# Mutating a minibinder against a bacterial DUF2267 protein

The target is a bacterial DUF2267 domain-containing protein.

Target sequence: MAERGLEGIDETVQLTYTWIDEVAERMGSDRHHGFQALRTFLQLLRDHLQVDEAAQLAAQLPVLLRGFFYEGWDPGHDLLHERGGDEFVARFMERCPVKTIDPEKAIPAAWAVLRKHVSAGEVEDVFQSLPKGVRELLERA

Starting binder sequence: SREEIERAFQEDKVAARQLFRYFGVSDDVLEEAAARYRRAVAQGGEPRHALFLFMGRIGRALLREFEAQ

In silico complex, binder last:
């Protein structure tokens, strides 16, 4: 008989890889690029969200991916504020460890995968919390 | 609430221990992160802020191991 703890950990690892592989597929790239794009995008979103909003989004992530979402977060620091989509893209490139990733493919891919798995209400709340220039960037995707 | 934060901490600590064993991270890393959470709360820090920092420490350890795969 399957044990809840063991099945739960296997499931969250599998779900995390599912999200990663979906991003990689949408980017036309490999799993490593999908992972780095997804993680970088989620952490960048996190830094644009009020603490309560970030925590609400995190609650809908697989537990392993949720850990990546919290990595390096200081909820007491000022929120990121970009005036336009170009600044968001530049910060993505600055933070992403893989410098050959194309942000014009990576950002829309990560956003699409988030929208697929997170409730529509939470996606809307996140979207409306973002600066206008970031919202416009995500809509072009 | 304070009670909700403590419940979340305990649940997150259990999940973190299981993930650490899955990825081969030392239990010492988890115990140090948990000790920092307990000290922060005991010294009057905001429990929710302490929880987020705990999760961030857990996430850093997991991220390091996941990237090493």
């Amino acid at each position: 008989m399957a044990e809840r703890g063991l099945e739960g950990i296997d499931e969250t690892v599998q779900l995390t890889y599912t999200w990663i592989d979906e991003v990689a597929e949408r980017m036309g790239s490999d799993r490593h690029h999908g992972f780095q794009a997804l993680r970088t995008f989620l952490q960048l979103l996190r830094d644009h969200l009020q603490v309560d909003e970030a925590a609400q989004l995190a609650a809908q992530l697989p537990v392993l991916l949720r850990g990546f979402f919290y990595e390096g977060w200081d909820p007491g620091h000022d929120l990121l504020h970009e005036r336009g989509g170009d600044e968001f893209v530049a910060r993505f490139m600055e933070r992403c460890p893989v410098k050959t990733i194309d942000p014009e493919k990576a950002i829309p891919a990560a956003w699409a995968v988030l929208r697929k798995h997170v409730s529509a209400g939470e996606v809307e709340d996140v979207f409306q919390s973002l600066p206008k220039g970031v919202r416009e960037l995500l809509e072009r995707a | 609430s304070r009670e909700e934060i403590e419940r979340a901490f305990q649940e997150d600590k259990v999940a973190a221990r299981q993930l650490f064993r899955y990825f081969g991270v030392s239990d010492d890393v988890l115990e140090e992160a948990a000790a920092r959470y307990r000290r922060a709360v005991a010294q009057g820090g905001e429990p929710r802020h302490a929880l987020f920092l705990f999760m961030g420490r857990i996430g850093r350890a997991l991220l390091r191991e996941f990237e090493a795969q």

Every structure and binding effect described here is computed, not measured.

Step 1. The binder changes from R to P at position 48 and F to Q at position 66, both in helix 3. R48 forms a salt bridge with target D52, and F66 nestles among target Y17, I20, F35, L64 and F68. The pair seems to diminish predicted affinity greatly, so the starting design remains the incumbent, the best so far. No reliable bound arrangement emerges. Proline may disturb the helix, and polar glutamine probably suits the hydrophobic pocket poorly.

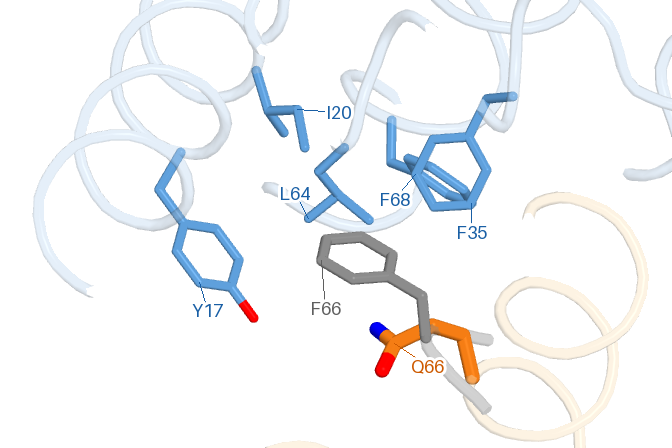
F to Q at position 66, with the old side chain gray, the new one orange, and target Y17, I20, F35, L64 and F68 blue. In every panel, a dashed line is a polar contact in that particular model; the text follows the consensus of the predictions, so the two can differ.

Step 2. The mutations are F to N at position 52 and R to K at position 60. In helix 3, F52 contacts target V51, A55, Y70, W73 and P75, while R60 forms a salt bridge with target E71. The predicted verdict is an improved binder, which becomes the incumbent. N52 keeps Y70 and W73, and K60 touches E71 without the bridge. Binder R48 trades its salt bridge for contact with target V51, binder D12 pairs with the oppositely charged target R66, and binder A15 meets target V63. Less bulk at 52 may let the binder settle differently.

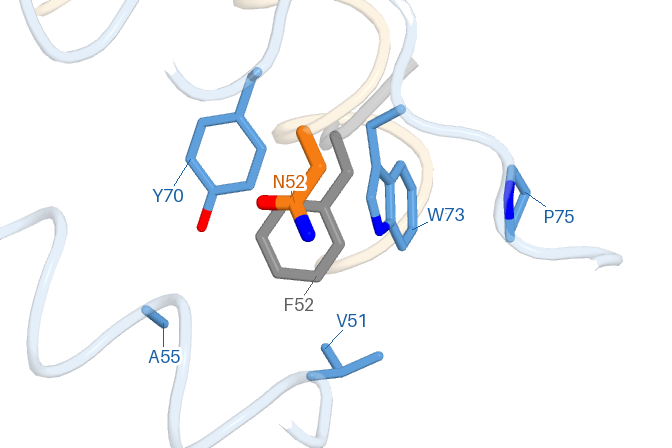
F to N at position 52, beside target V51, A55, Y70, W73 and P75.

Step 3. Y to E at position 22 accompanies G to T at position 59. Binder Y22, in helix 1, lies against target I9 and V13, while G59, in helix 3, grazes target G67, F68 and E71. Prediction places the variant far below the incumbent. It has no dependable modelled complex, but glutamate may bring charge onto a nonpolar patch, and threonine may crowd a close approach.

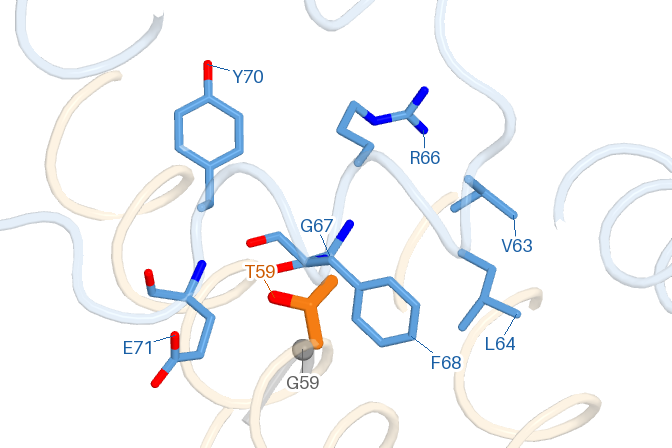
G to T at position 59, overlaid on the earlier design's pose, near target G67, F68 and E71.

Step 4. Helix 3 takes L to I at position 63 and F to L at position 66. L63 contacts target F35, R39, F68 and E71, next to the pocket holding binder F66. The mutations seem to leave predicted affinity intact and are not kept. I63 retains the same partners, while L66 reaches only target F35 and F68, suggesting that the pocket need not be completely filled.

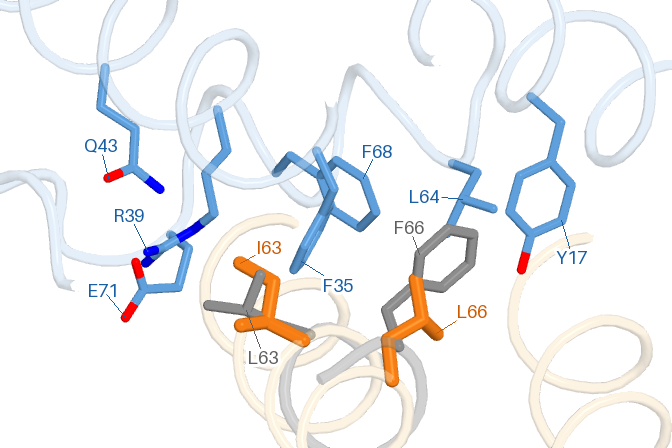
L to I at position 63 and F to L at position 66, with target F35, R39, F68 and E71.

Step 5. G to A at position 56 comes with L to A at position 62. Binder G56 skims target G67, Y70 and E71, and binder L62 rests on target L64. The computed verdict is an impaired binder. A56 now presses on Y70, but A62 hardly reaches L64, and helix 1 loses contacts with target G5 and V13. Either crowding at 56 or lost hydrophobic packing at 62 could be responsible.

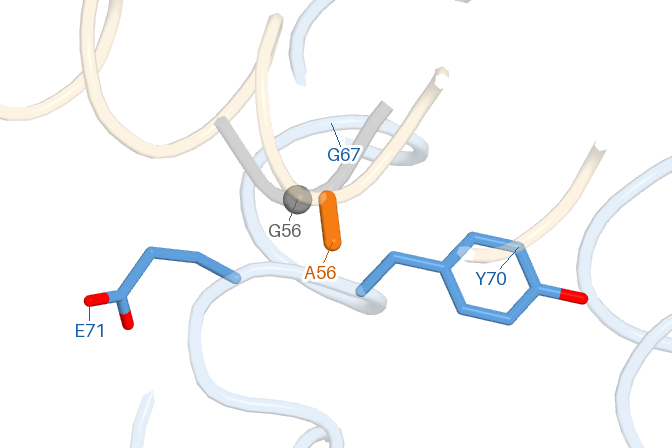
G to A at position 56, facing target G67, Y70 and E71.

Step 6. The mutations are H to V at position 49 and N to G at position 52. Binder H49 touches target V51, W73 and P75, and binder N52 touches target Y70 and W73. Modelling places this variant above the incumbent, and both mutations carry forward. V49 keeps the same partners, G52 makes only glancing contact, and binder R48 gains packing against target D52. Valine may match this nonpolar patch better, or glycine may leave room for the target's rings.

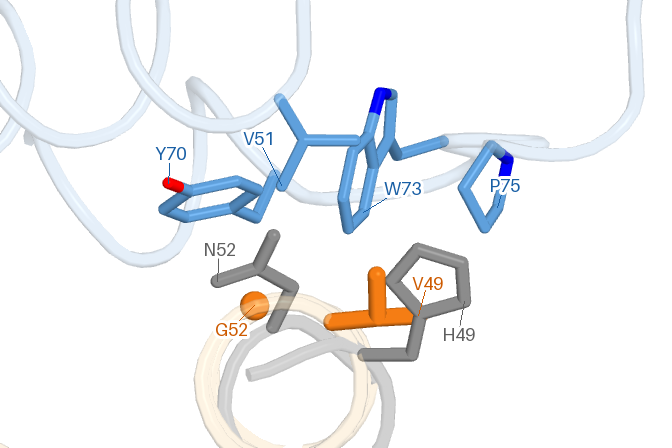
H to V at position 49 and N to G at position 52, with target V51, Y70, W73 and P75.

Step 7. G to H at position 59 joins E to M at position 67. Binder G59 lies close to target G67, F68 and E71, while binder E67 touches target F35 and hydrogen bonds to target Q36. Predicted affinity seems to fall sharply. H59 contacts target L64, G67 and F68 and hydrogen bonds to the L64 backbone. M67 meets target H32 and F35 without the Q36 bond. Binder R48, L62 and L63 all lose contacts, suggesting that histidine wedges helix 3 out of place.

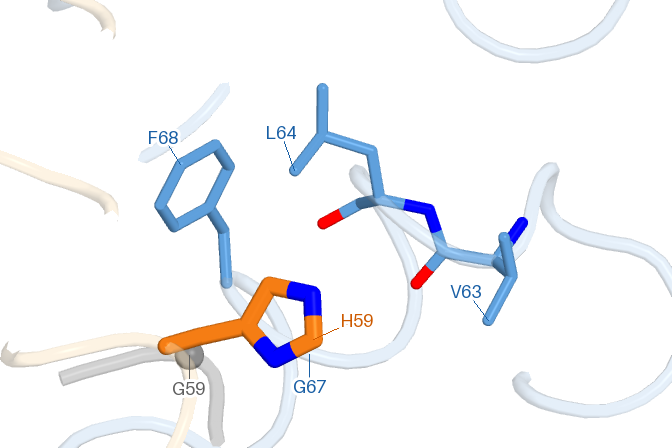
G to H at position 59, against target V63, L64, G67 and F68.

Step 8. The binder takes L to P at position 19 and L to Q at position 53. L19 covers target I9 and L64, and L53 covers target W73 and P75. The predicted verdict is a severely impaired binder. P19 touches target I9 and T12, Q53 scarcely reaches P75, and binder V49 loses W73. Proline probably distorts helix 1, while glutamine may weaken the hydrophobic face of helix 3.

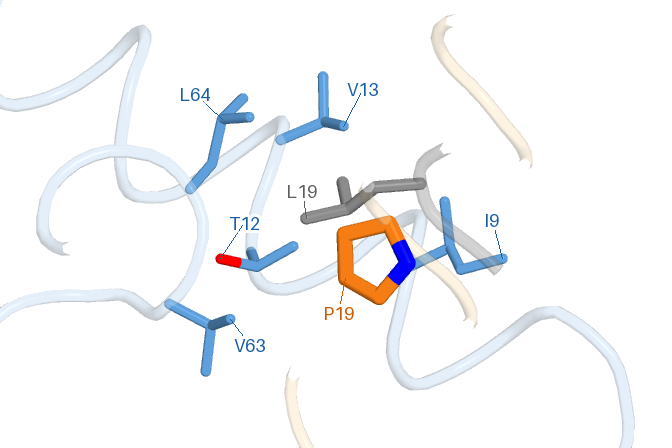
L to P at position 19, near target I9, T12 and L64.

Step 9. G to M at position 52 is paired with M to Q at position 55. Binder G52 brushes target Y70 and W73, and binder M55 leans on Y70. The calculation places the pair below the incumbent. M52 contacts target V51, Y70 and W73, and Q55 keeps Y70. Contacts shift elsewhere, with binder R48 losing target D52 and A55. Renewed bulk at 52 may unseat the helix, though polarity at 55 could also cost.

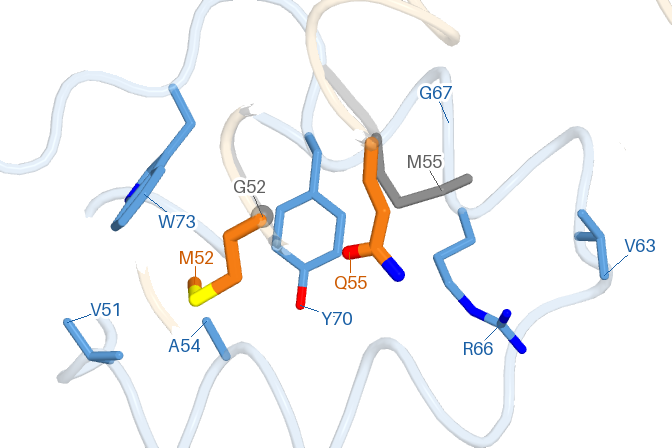
G to M at position 52 and M to Q at position 55, with target V51, Y70 and W73.

Step 10. The mutations are L to H at position 63 and F to M at position 66, where both original side chains contact target F35 and F68, among others. Predicted affinity seems about unchanged, so the incumbent stays. H63 keeps leucine's partners and adds a hydrogen bond to target E71, while M66 touches only target Y17 and F68. The new bond may offset lost packing, or both positions may simply be tolerant.

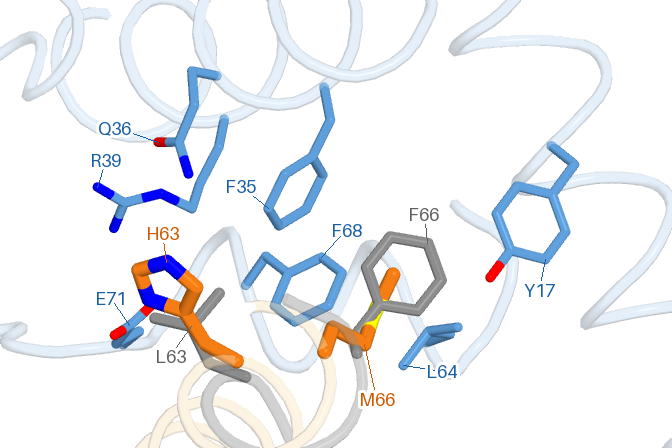
L to H at position 63 and F to M at position 66, with target Y17, F35, F68 and E71.

Step 11. Q to K at position 18 accompanies Q to L at position 69. Binder Q18 rests on target I9, and the binder's terminal Q69 grazes target Y17. The computed verdict is an equivalent binder, which is not adopted. K18 has no stable partner, whereas L69 lies against target Y17 and F35. A hydrophobic gain at the tail may balance a loss on helix 1.

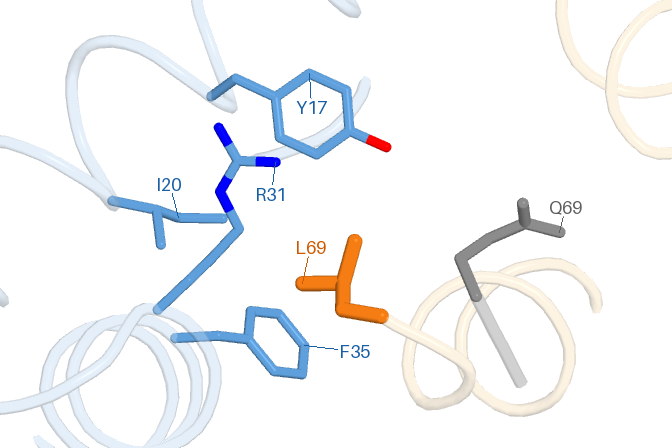
Q to L at position 69, near target Y17, I20, R31 and F35.

Step 12. L to F at position 19 comes with V to F at position 49. Binder L19 contacts target I9 and L64, and binder V49 contacts target V51, W73 and P75. Prediction puts the variant below the incumbent. F19 adds target T12, V13 and V63, while F49 loses W73. The rings may fit less comfortably than the smaller aliphatic side chains, despite the added contacts.

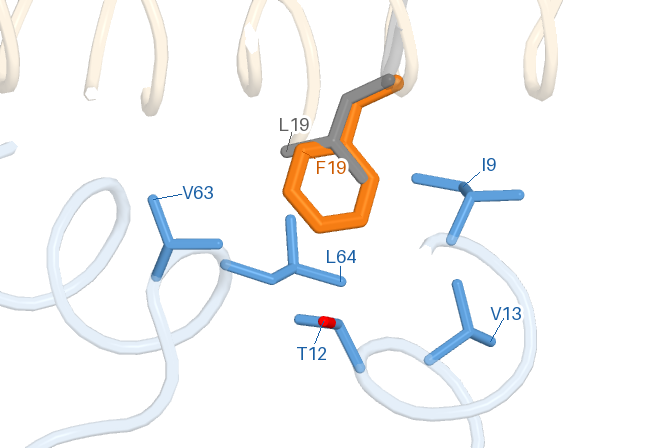
L to F at position 19, among target I9, T12, V13, V63 and L64.

Step 13. Helix 3 takes R to M at position 48 and K to E at position 60. R48 lies along target V51, D52 and A55, and K60 now only brushes target E71. The pair seems to preserve predicted affinity, and the incumbent stands. Both replacements keep the same contacts, suggesting that neither position depends on positive charge.

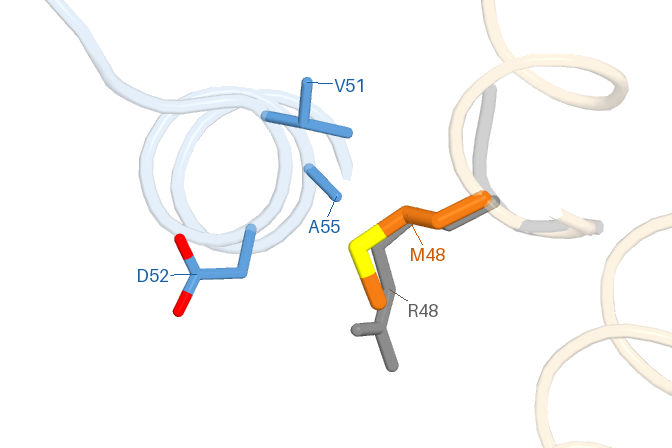
R to M at position 48, beside target V51, D52 and A55.

Step 14. Helix 1 takes A to V at position 15 and L to Y at position 19. A15 touches target V63, and L19 touches target I9 and L64. The modelled verdict is a weaker binder. V15 keeps V63, while Y19 adds target V13 and V63 and a hydrogen bond to target T12. The contacts do not explain the decline, though excess bulk at 19 would agree with step 12.

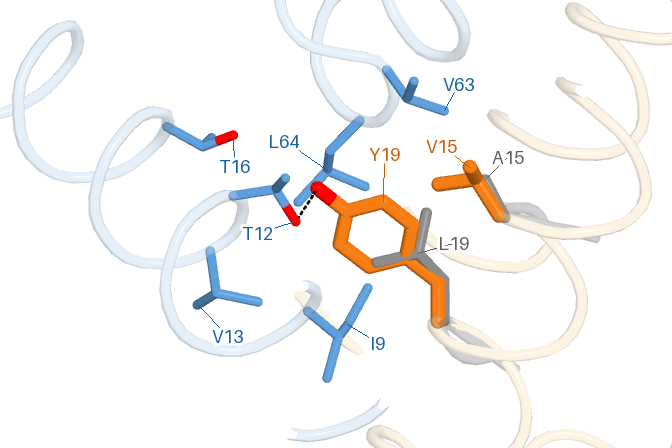
L to Y at position 19 and A to V at position 15, with target I9, T12, V13, V63 and L64.

Step 15. The mutations are F to W at position 66 and E to Q at position 67. Binder F66 occupies its hydrophobic pocket, and binder E67 engages target F35 and Q36. Computation places the variant level with the incumbent, which is retained. W66 keeps the pocket contacts and adds target T16, while Q67 loses the Q36 hydrogen bond. The pocket apparently has room for a larger ring.

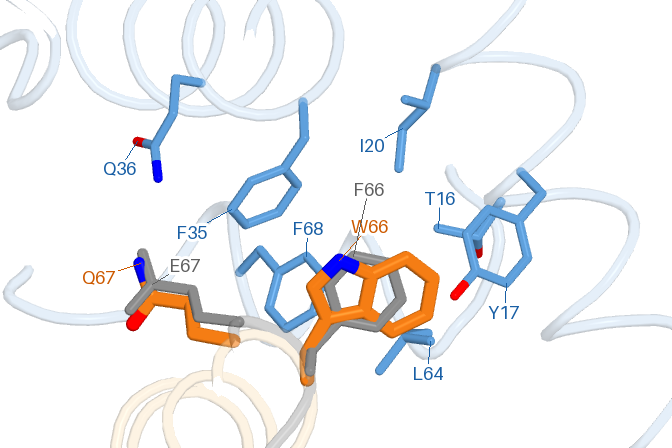
F to W at position 66 and E to Q at position 67, with target T16, Y17, F35 and Q36.

Step 16. F to I at position 23 joins L to F at position 63. Binder F23 rests on target L64, and binder L63 on target F35, R39, F68 and E71. Together they seem to diminish predicted affinity. I23 makes no lasting contact, F63 loses E71, and binder E67 loses F35. Isoleucine may be too short at 23, or phenylalanine too large at 63.

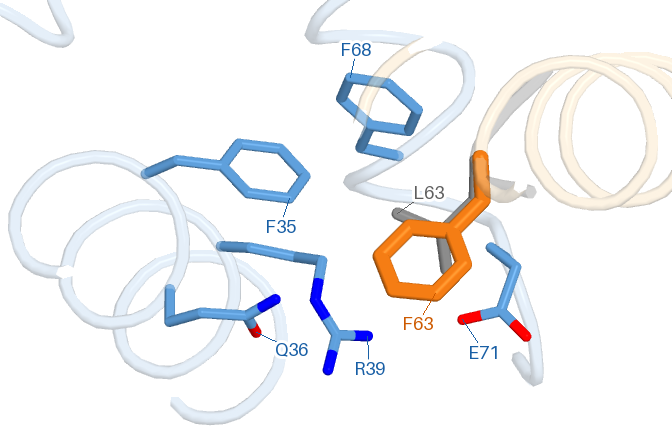
L to F at position 63, among target F35, Q36, R39, F68 and E71.

Step 17. R to M at position 48 is combined with G to A at position 52. Binder R48 contacts target V51, D52 and A55, and binder G52 skims target Y70 and W73. The predicted verdict is an equivalent binder, so neither mutation is kept. M48 holds the same partners, and A52 sits against both rings, suggesting that a methyl group fits here.

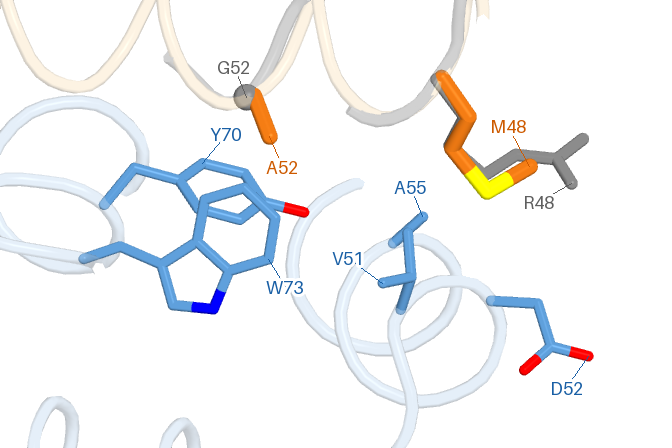
R to M at position 48 and G to A at position 52, with target V51, D52, A55, Y70 and W73.

The best design overall comes from step 6 and is predicted to bind far better than the start, with a confidently modelled interface. It carries H to V at position 49, F to G at position 52 and R to K at position 60.

Final binder sequence: SREEIERAFQEDKVAARQLFRYFGVSDDVLEEAAARYRRAVAQGGEPRVALGLFMGRIGKALLREFEAQ

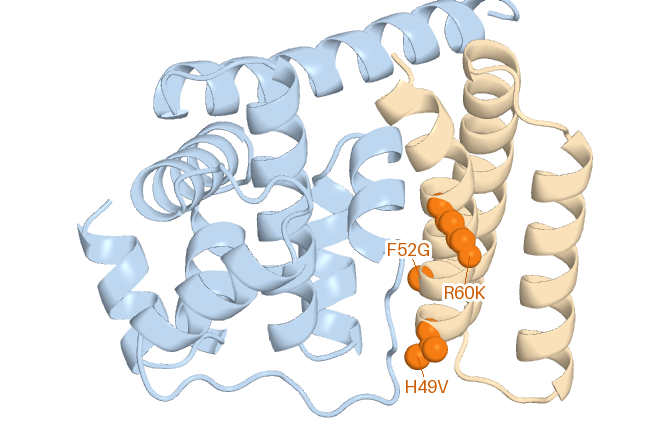
The final complex, with the target pale blue, the binder pale orange and side chains that differ from the start as orange spheres.

The predictions favor a largely hydrophobic face built from helices 1 and 3, although paired mutations leave each position's preference an inference. On helix 1, binder A15, Q18, L19, Y22 and F23 cover target I9, V13, V63 and L64, with leucine favored over aromatics at 19. Acidic binder D12 pairs with target R66.

On helix 3, they favor aliphatic V49 and L53 against target W73 and P75, M55 against target Y70, and L62 against target L64. Binder position 48 accepts arginine or methionine, 63 a medium-sized side chain, and 66 a hydrophobic one from leucine to tryptophan. Small residues appear to matter too: glycine or alanine at 52, and glycine at 59 and perhaps 56. The predictions argue against bulk at these close approaches, proline within the helices, and polar replacements for the hydrophobic anchors.